Interviewer: The target is bis(5'-nucleosyl)-tetraphosphatase (symmetrical) from Eubacteriales, with this sequence: MTIDEIKSKLEKTLSKKRFKHSVGVMETAVELALINDVDRDKAAISGLLHDCAREVKGAEAFKACEKYGICIDEISRIQPSLLHGSIGAEIAKEEYGIKDPHILQAIKYHTTGRADMDMLEKIIFIADYIEPGRNFQGVEEARKEAFKNIDRVMLMALDKTISHIIEKKGLIHVDAINARNFILSHAIKCE

The starting nanobody is: QVQLVESGGALVQPGGSLRLSCAASGFTDDGYIMRWYRQAPGKEREWVAAIMSITRIITYEDSVKGRFTISRDDARNTVYLQMNSLKPEDTAVYYCAALVGEKIGGSSSTSSITHWGQGTQVTVSS

Here is the predicted structure of the unmutated complex.
């Protein structure tokens, strides 16, 4: 499918707000890819489809996991909203014809990150965090840093997300912790 | 072929203002990043400001934030750098640069190249 065909199909399945966000992430990912020498089309497709399973909720999420053979860990059983990355990767594969494993992995791990992400995975994670529709305290500093040092923004985003989960007394998925620890131990020195 | 032509460099007193222009042509895609750089005598070239072509996200180097404003006129395909509250340490050759995807044998870009303008001299006399 072409990017325009994907966009047209996706618009029919997402809410207007979610579709606008997905387009914003696509556009941001393309610009991050340019700076980081990542394929433009891979960045565009991954950003556009990252949330394709966002409307799959509750019992539907568990049914989709059964259909696709997705293993549900204990944390995701309690918080099924964490499943939309994994379900989204399977939907992108089955309904959008996406075969590139790097695109599928960028969709799958966009919610939590993981240890040792490749550049496309980092780009989609960060594009989701900074796209022009986002309006949270500190977003402008994150945007500035994203176009200079993507790993530093990864840390900023993971810290903010983990802190927010702690404030809400929620469960932290181990993939987010592993992503944060990997960046601190391998990619960034503190200043 | 991408071409960038800067203009507007001048001698100005401390505290003064100056507007630089960068006329751009030859883009084949809409996904490019326009940047201003500067190079003071005996120093390395440093980034100053950037504007994204699609999202319009704008970023600034810390020492110019609040004093410099980057903007874009799509109709003229021109990028501006409005420089206010100029200081002697702003004295440099200012370069417009475009980061553009490199198309090799296909429709998809897998690498990028920077195109540079000739530079325009800004001097802030003490």
């Amino acid at each position: 499918m072409t990017i325009d065909e994907i966009k047209s199909k996706l618009e029919k399945t997402l809410s207007k707000k979610r579709f606008k966000h997905s387009v914003g992430v696509m556009e941001t990912a393309v610009e991050l890819a340019l700076i980081n020498d990542v394929d433009r089309d891979k960045a565009a497709i991954s950003g556009l489809l990252h949330d394709c399973a966002r409307e799959v909720k509750g019992a539907e999420a568990f049914k989709a996991c059964e259909k696709y053979g997705i293993c549900i860990d204990e944390i995701s059983r309690i918080q099924p909203s964490l499943l939309h990355g994994s379900i989204g990767a399977e939907i992108a594969k089955e309904e959008y014809g996406i075969k590139d494993p790097h695109i599928l992995q960028a969709i799958k791990y966009h919610t939590t990150g993981r240890a040792d992400m490749d550049m496309l995975e980092k780009i989609i994670f960060i594009a989701d965090y900074i796209e022009p529709g986002r309006n949270f305290q500190g977003v402008e500093e994150a945007r500035k840093e994203a176009f200079k040092n993507i790993d530093r923004v990864m840390l900023m985003a993971l810290d903010k997300t983990i802190s927010h989960i702690i404030e809400k007394k929620g469960l932290i998925h181990v993939d987010a912790i592993n992503a944060r620890n990997f960046i601190l131990s391998h990619a960034i020195k503190c200043e | 072929q991408v071409q960038l032509v800067e203009s507007g460099g001048a001698l100005v007193q401390p505290g003064g203002s100056l507007r630089l222009s960068c006329a751009a042509s030859g883009f084949t895609d809409d996904g490019y990043i326009m940047r201003w750089y500067r190079q003071a005598p005996g120093k390395e070239r440093e980034w100053v400001a950037a504007i994204m072509s699609i999202t319009r996200i704008i970023t600034y180097e810390d020492s110019v934030k609040g004093r410099f404003t980057i903007s874009r006129d799509d109709a003229r395909n021109t990028v501006y750098l409005q420089m206010n509250s100029l200081k002697p340490e702003d004295t440099a050759v200012y370069y417009c640069a475009a980061l553009v995807g490199e198309k090799i044998g296909g429709s998809s870009s897998t690498s990028s190249i920077t195109h540079w303008g000739q530079g325009t001299q800004v001097t802030v006399s003490s």

Designer: Every structure and outcome here is a computed prediction, with no affinity measurement behind it.

Interviewer: Numbering sequentially along each chain, what does the binder replacement M52Y do in CDR2?

Designer: Predicted binding is far weaker. Binder M52 rests against target E31 and F147, and with tyrosine the nanobody has no reliable placement. A flexible methionine may fit where a rigid ring cannot. The starting design remains the incumbent, the best so far.

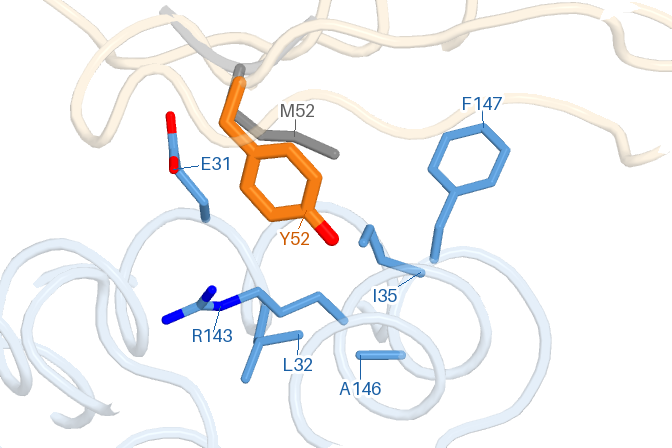
M52Y near target E31, I35 and F147, with the old side chain gray, the new one orange and target residues blue. Only one of the repeated predictions is pictured each time, with dashes for its possible hydrogen bonds; only those that persist from model to model count as bonds in the text.

Interviewer: What about L99Y with T110K, both in CDR3?

Designer: That variant scores far below the incumbent. Binder L99 makes hydrophobic contact with target L34 and I35, while binder T110 lies against target D39. Tyrosine might crowd the hydrophobic patch, but no dependable complex emerges, and neither replacement can be blamed separately.

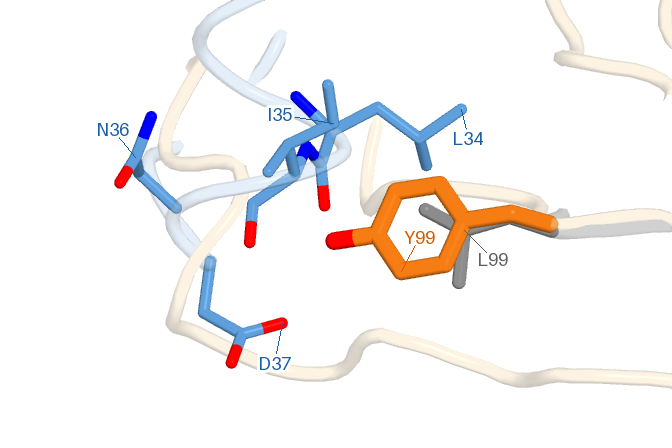
L99Y, laid onto the earlier design's pose, beside target L34 and I35.

Interviewer: And T110V alone?

Designer: Predicted binding is essentially unchanged. Valine meets target D39 as the similarly shaped threonine does, suggesting the hydroxyl matters little in this design. Binder A50 gains contact with target F147, and binder S53 a backbone hydrogen bond to target E31, without net benefit. The incumbent keeps T110.

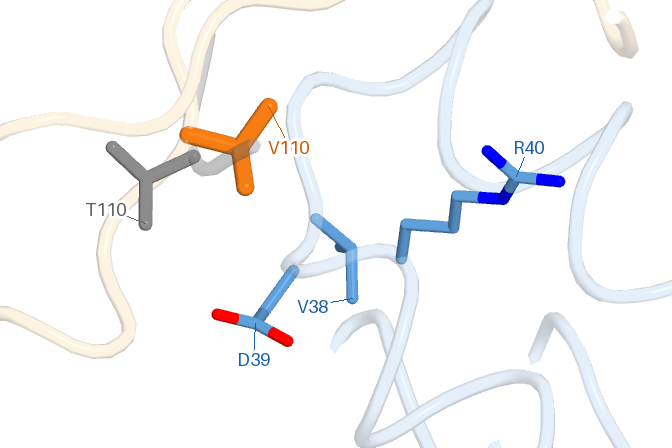
T110V beside target V38, D39 and R40.

Interviewer: How does I33Y in CDR1 fare together with M52V?

Designer: The predicted effect is strongly negative. In the incumbent, I33 touches target L34 and I35, and M52 reaches target E31 and F147. The variant cannot be placed with confidence. Enlarging one side chain or shortening the other could each spoil the fit.

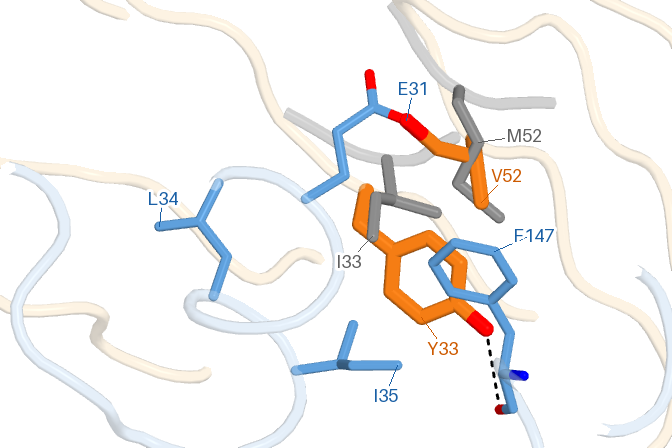
I33Y and M52V with target E31, L34, I35 and F147.

Interviewer: What happens with M52I plus S112R in CDR3?

Designer: Predicted binding is greatly reduced. Binder S112 hydrogen-bonds to target D37 and the backbone of target L34, a close arrangement that a long arginine is unlikely to reproduce. Isoleucine also branches earlier than the methionine that meets target F147. Without a trustworthy pose, either explanation remains possible.

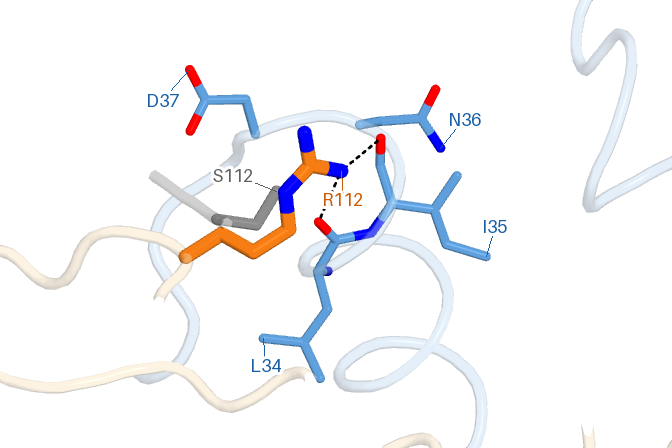
S112R near target L34, N36 and D37.

Interviewer: Take I33F with S111G in CDR3. What is the result?

Designer: It scores far below the incumbent, with no settled binding mode. Binder S111 only grazes target D37, although glycine could loosen the loop. Phenylalanine keeps position 33 hydrophobic but presents a different shape to target L34 and I35. This pair cannot separate the effects.

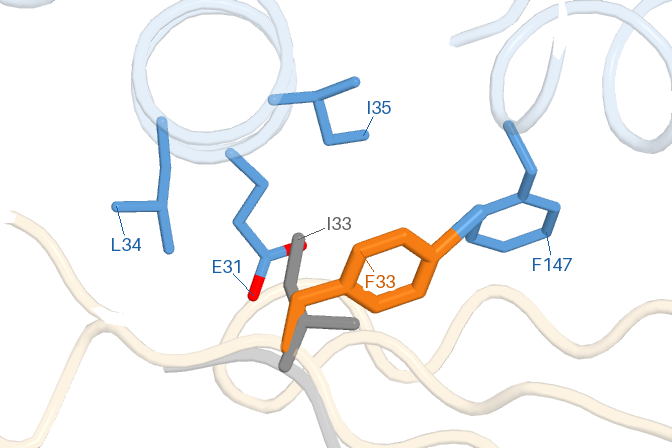
I33F among target E31, L34, I35 and F147.

Interviewer: What does I54V do in CDR2?

Designer: It makes predicted binding much weaker. Binder I54 leans on target E27 and forms a backbone hydrogen bond to target E31. Valine is just one carbon smaller, yet the complex becomes uncertain, which suggests that side-chain reach matters here.

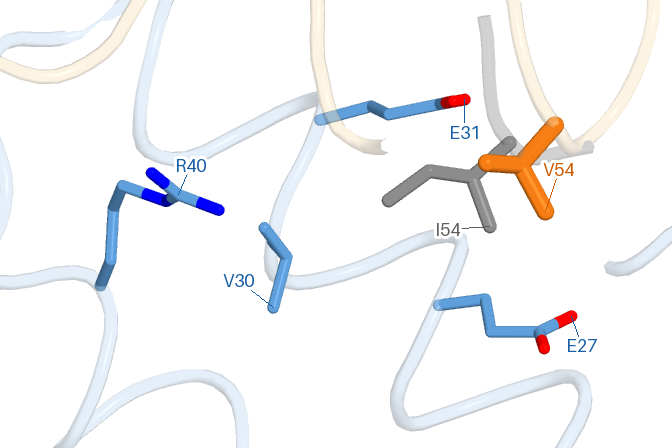
I54V near target E27, V30 and E31.

Interviewer: And I54L?

Designer: Predicted binding is much stronger. Leucine retains the contact with target E27 and the backbone hydrogen bond to target E31, and it also reaches target V30. It has the same atoms as isoleucine but branches farther from the backbone, which probably brings its methyl groups onto this hydrophobic spot on the helix. The I54L variant becomes the incumbent.

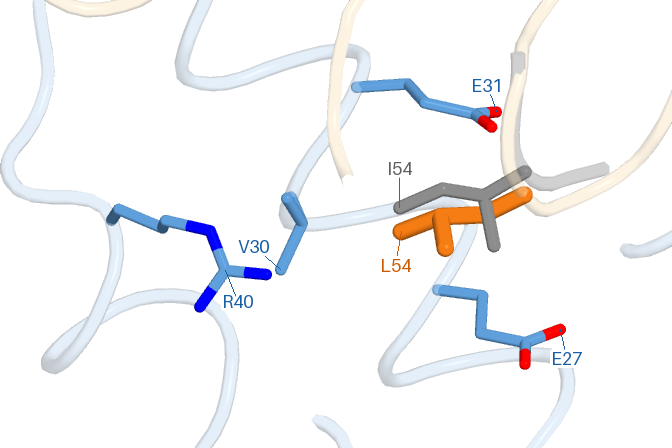
I54L near target E27, V30 and E31.

Interviewer: How about L54T with I57V, also in CDR2?

Designer: The predicted effect is sharply negative, and no credible pose remains. Binder L54 covers target E27 and V30, while binder I57 sits against target P132, R143 and F147. Both replacements shorten a side chain, and threonine adds polarity, so lost nonpolar contact is plausible at either site.

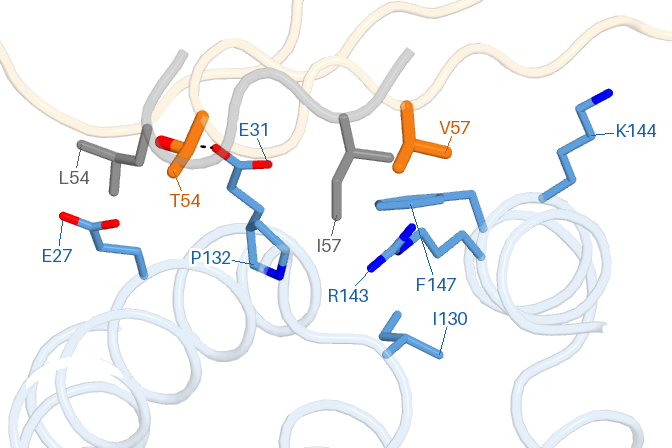
L54T and I57V with target E27, E31, P132, R143 and F147.

Interviewer: What comes of G101P in CDR3?

Designer: Predicted binding is improved. Glycine only brushes target L34, whereas the proline ring settles against both L34 and R40 of the target. Proline also restricts the backbone, so it may steady the loop as well as add contact surface. P101 joins L54 in the incumbent.

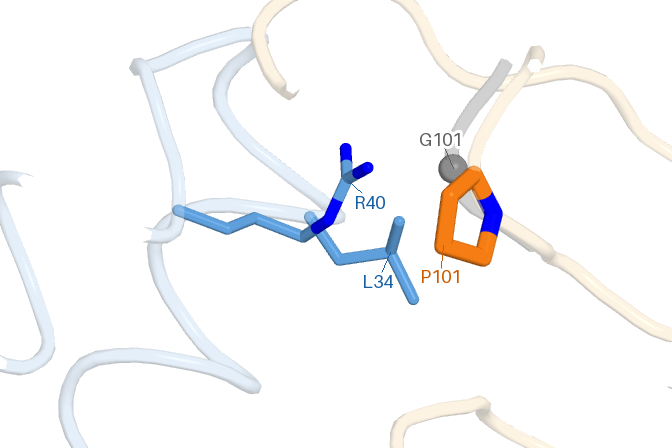
G101P beside target L34 and R40.

Interviewer: And T110S combined with S112H?

Designer: This variant scores far below the incumbent. Binder S112 hydrogen-bonds to target D37 and the backbone of target L34, but histidine merely skims those residues. Binder I33 and L99 also lose target I35, and binder I57 loses target P132. There are gains, including closer contact of binder S110 with target V38, but they do not compensate. The missing hydrogen bonds are a likely cause, though S112H is not isolated.

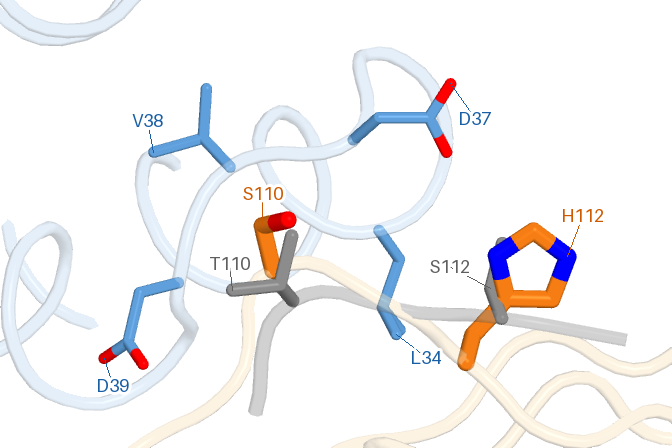
T110S and S112H with target L34, D37, V38 and D39.

Interviewer: What does K103R do in CDR3?

Designer: Predicted binding is far weaker. Neither lysine nor arginine holds a lasting contact with the target here, and both are positively charged. The contacts do not explain the result.

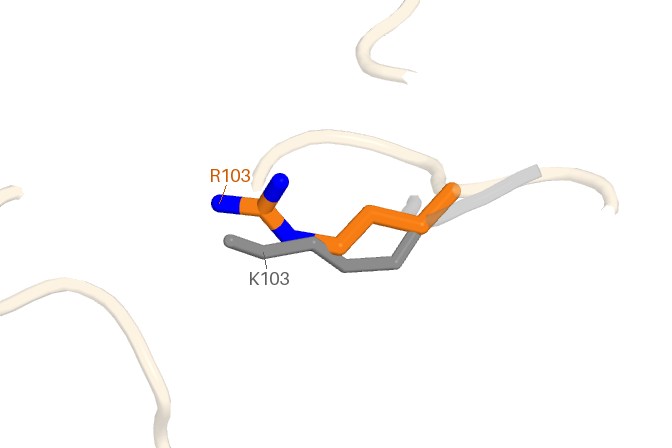
K103R, with no target residue close enough to be drawn.

Interviewer: What about I33F by itself?

Designer: The predicted effect is strongly negative. In this incumbent, I33 nestles against target L34, I35 and F147, and with phenylalanine the placement becomes unreliable. Here the replacement alone is responsible, probably because the space suits a compact aliphatic group better than an aromatic ring.

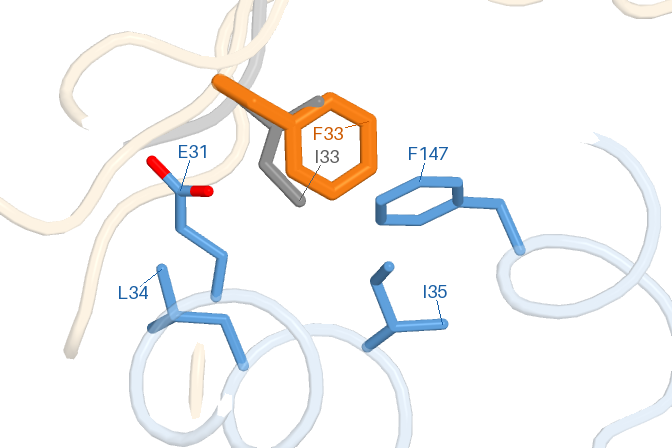
I33F beside target L34, I35 and F147.

Interviewer: How does G31D in CDR1 compare?

Designer: It scores far below the incumbent. Binder G31 has only a glancing contact with target L34, and the aspartate variant yields no dependable complex. The loop may need glycine's backbone freedom, or may not tolerate another negative charge beside binder D29 and D30. The contacts cannot decide.

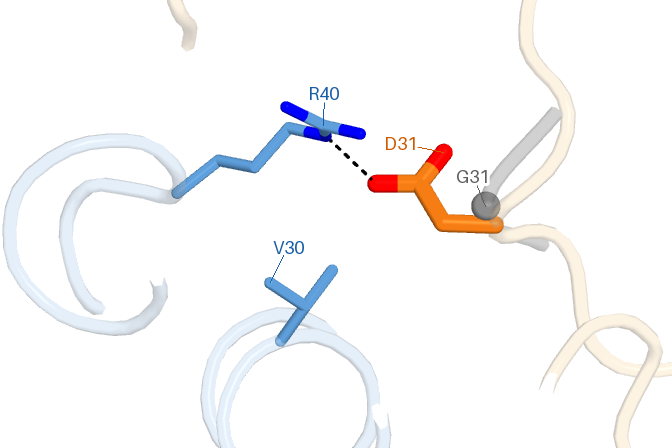
G31D near target V30 and R40.

Interviewer: What happens when K103R comes with S111R?

Designer: Predicted binding is stronger. Binder R111 lies against target D37 and forms a salt bridge with it, where serine made only faint contact. Binder R103 now forms a salt bridge with target D41, though binder S112 gives up a hydrogen bond to target D37. Since K103R alone scores far below the same incumbent, adding S111R makes the difference, perhaps by positioning the loop so both arginines meet acidic partners. Whether S111R would suffice alone is unknown. Both replacements are carried forward.

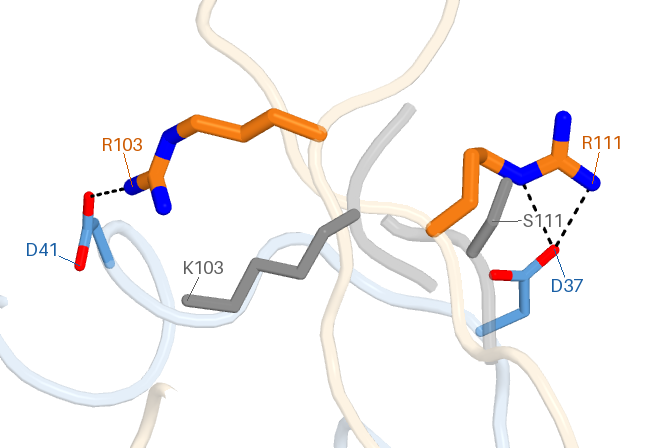
S111R and K103R with target D37 and D41.

Interviewer: And S53N in CDR2 with R103H?

Designer: Predicted binding is greatly reduced. Binder N53 gains a backbone hydrogen bond to target E31, which serine scarcely contacts. However, histidine at 103, shorter and mostly neutral, loses the salt bridge to target D41, and binder R111 loses its bridge to target D37. Those losses plausibly outweigh the gain, but either replacement could contribute.

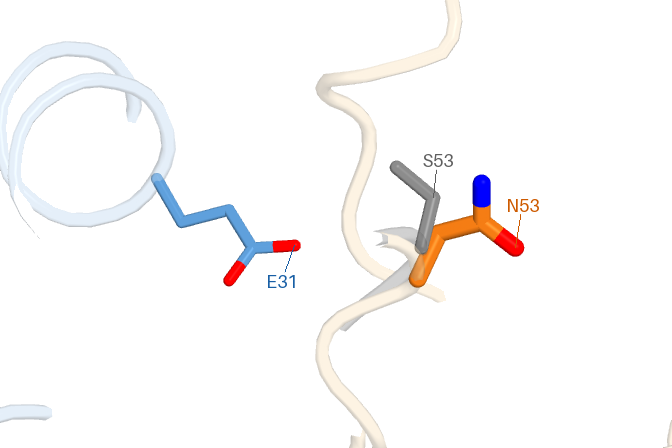
S53N beside target E31.

Interviewer: What about I58T in CDR2 with E102Q in CDR3?

Designer: The variant scores below the incumbent. Binder I58 only grazes target K144, and T58, E102 and Q102 have no persistent target partner. Elsewhere, despite some added contacts, binder P101 loses target R40 and binder R103 loses its bridge to target D41. An indirect shift of CDR3 is possible, from either replacement.

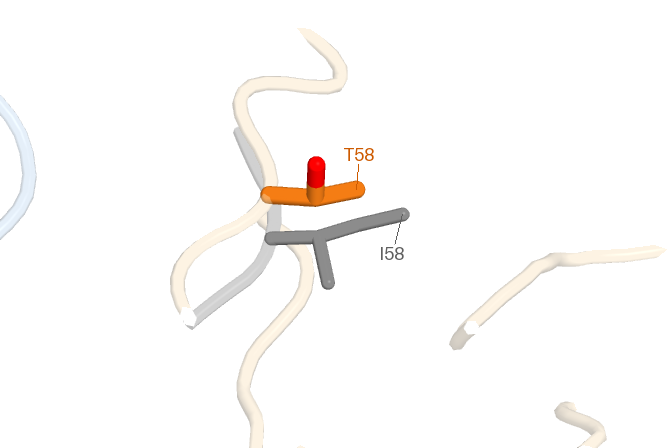
I58T, with no target residue near enough to be drawn.

Interviewer: Which design ranks highest overall?

Designer: The one carrying I54L, G101P, K103R and S111R. Its predicted binding is far stronger than the starting design's, and its interface is modelled with confidence. Its sequence is: QVQLVESGGALVQPGGSLRLSCAASGFTDDGYIMRWYRQAPGKEREWVAAIMSLTRIITYEDSVKGRFTISRDDARNTVYLQMNSLKPEDTAVYYCAALVPERIGGSSSTRSITHWGQGTQVTVSS

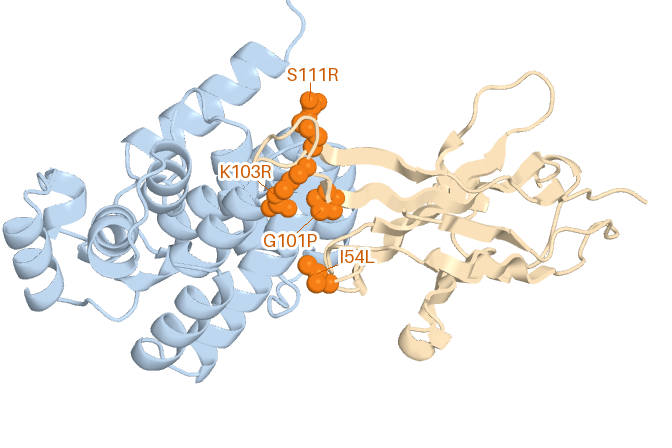
The final complex, with the target pale blue, the binder pale orange and side chains that differ from the start as orange spheres.

Interviewer: So what does this target want from a binder?

Designer: The predictions favor closely fitted, nonaromatic hydrophobic side chains against its helices. Binder I33 and L99 cover target L34 and I35, binder M52 and I57 meet target F147, and binder L54 reaches target V30. Proline at binder 101 adds contact with target L34 and R40.

Around that core, they favor small hydrogen-bonding residues and complementary charges. Binder T55 bonds to target E31, binder T110 to target D39, and binder S112 to target L34 and D37. Binder D29 and D30 pair with target R40, while binder R103 and R111, taken together, pair with target D41 and D37.

They disfavor phenylalanine at binder 33, tyrosine at 52, valine at 54, aspartate at 31, and arginine at 103 without its companion at 111. Bulky residues at 112 also look unfavorable, though that evidence comes only from paired replacements. In the modelled core, hydrophobicity alone is not enough, and each side chain needs the length and branching that fit its site.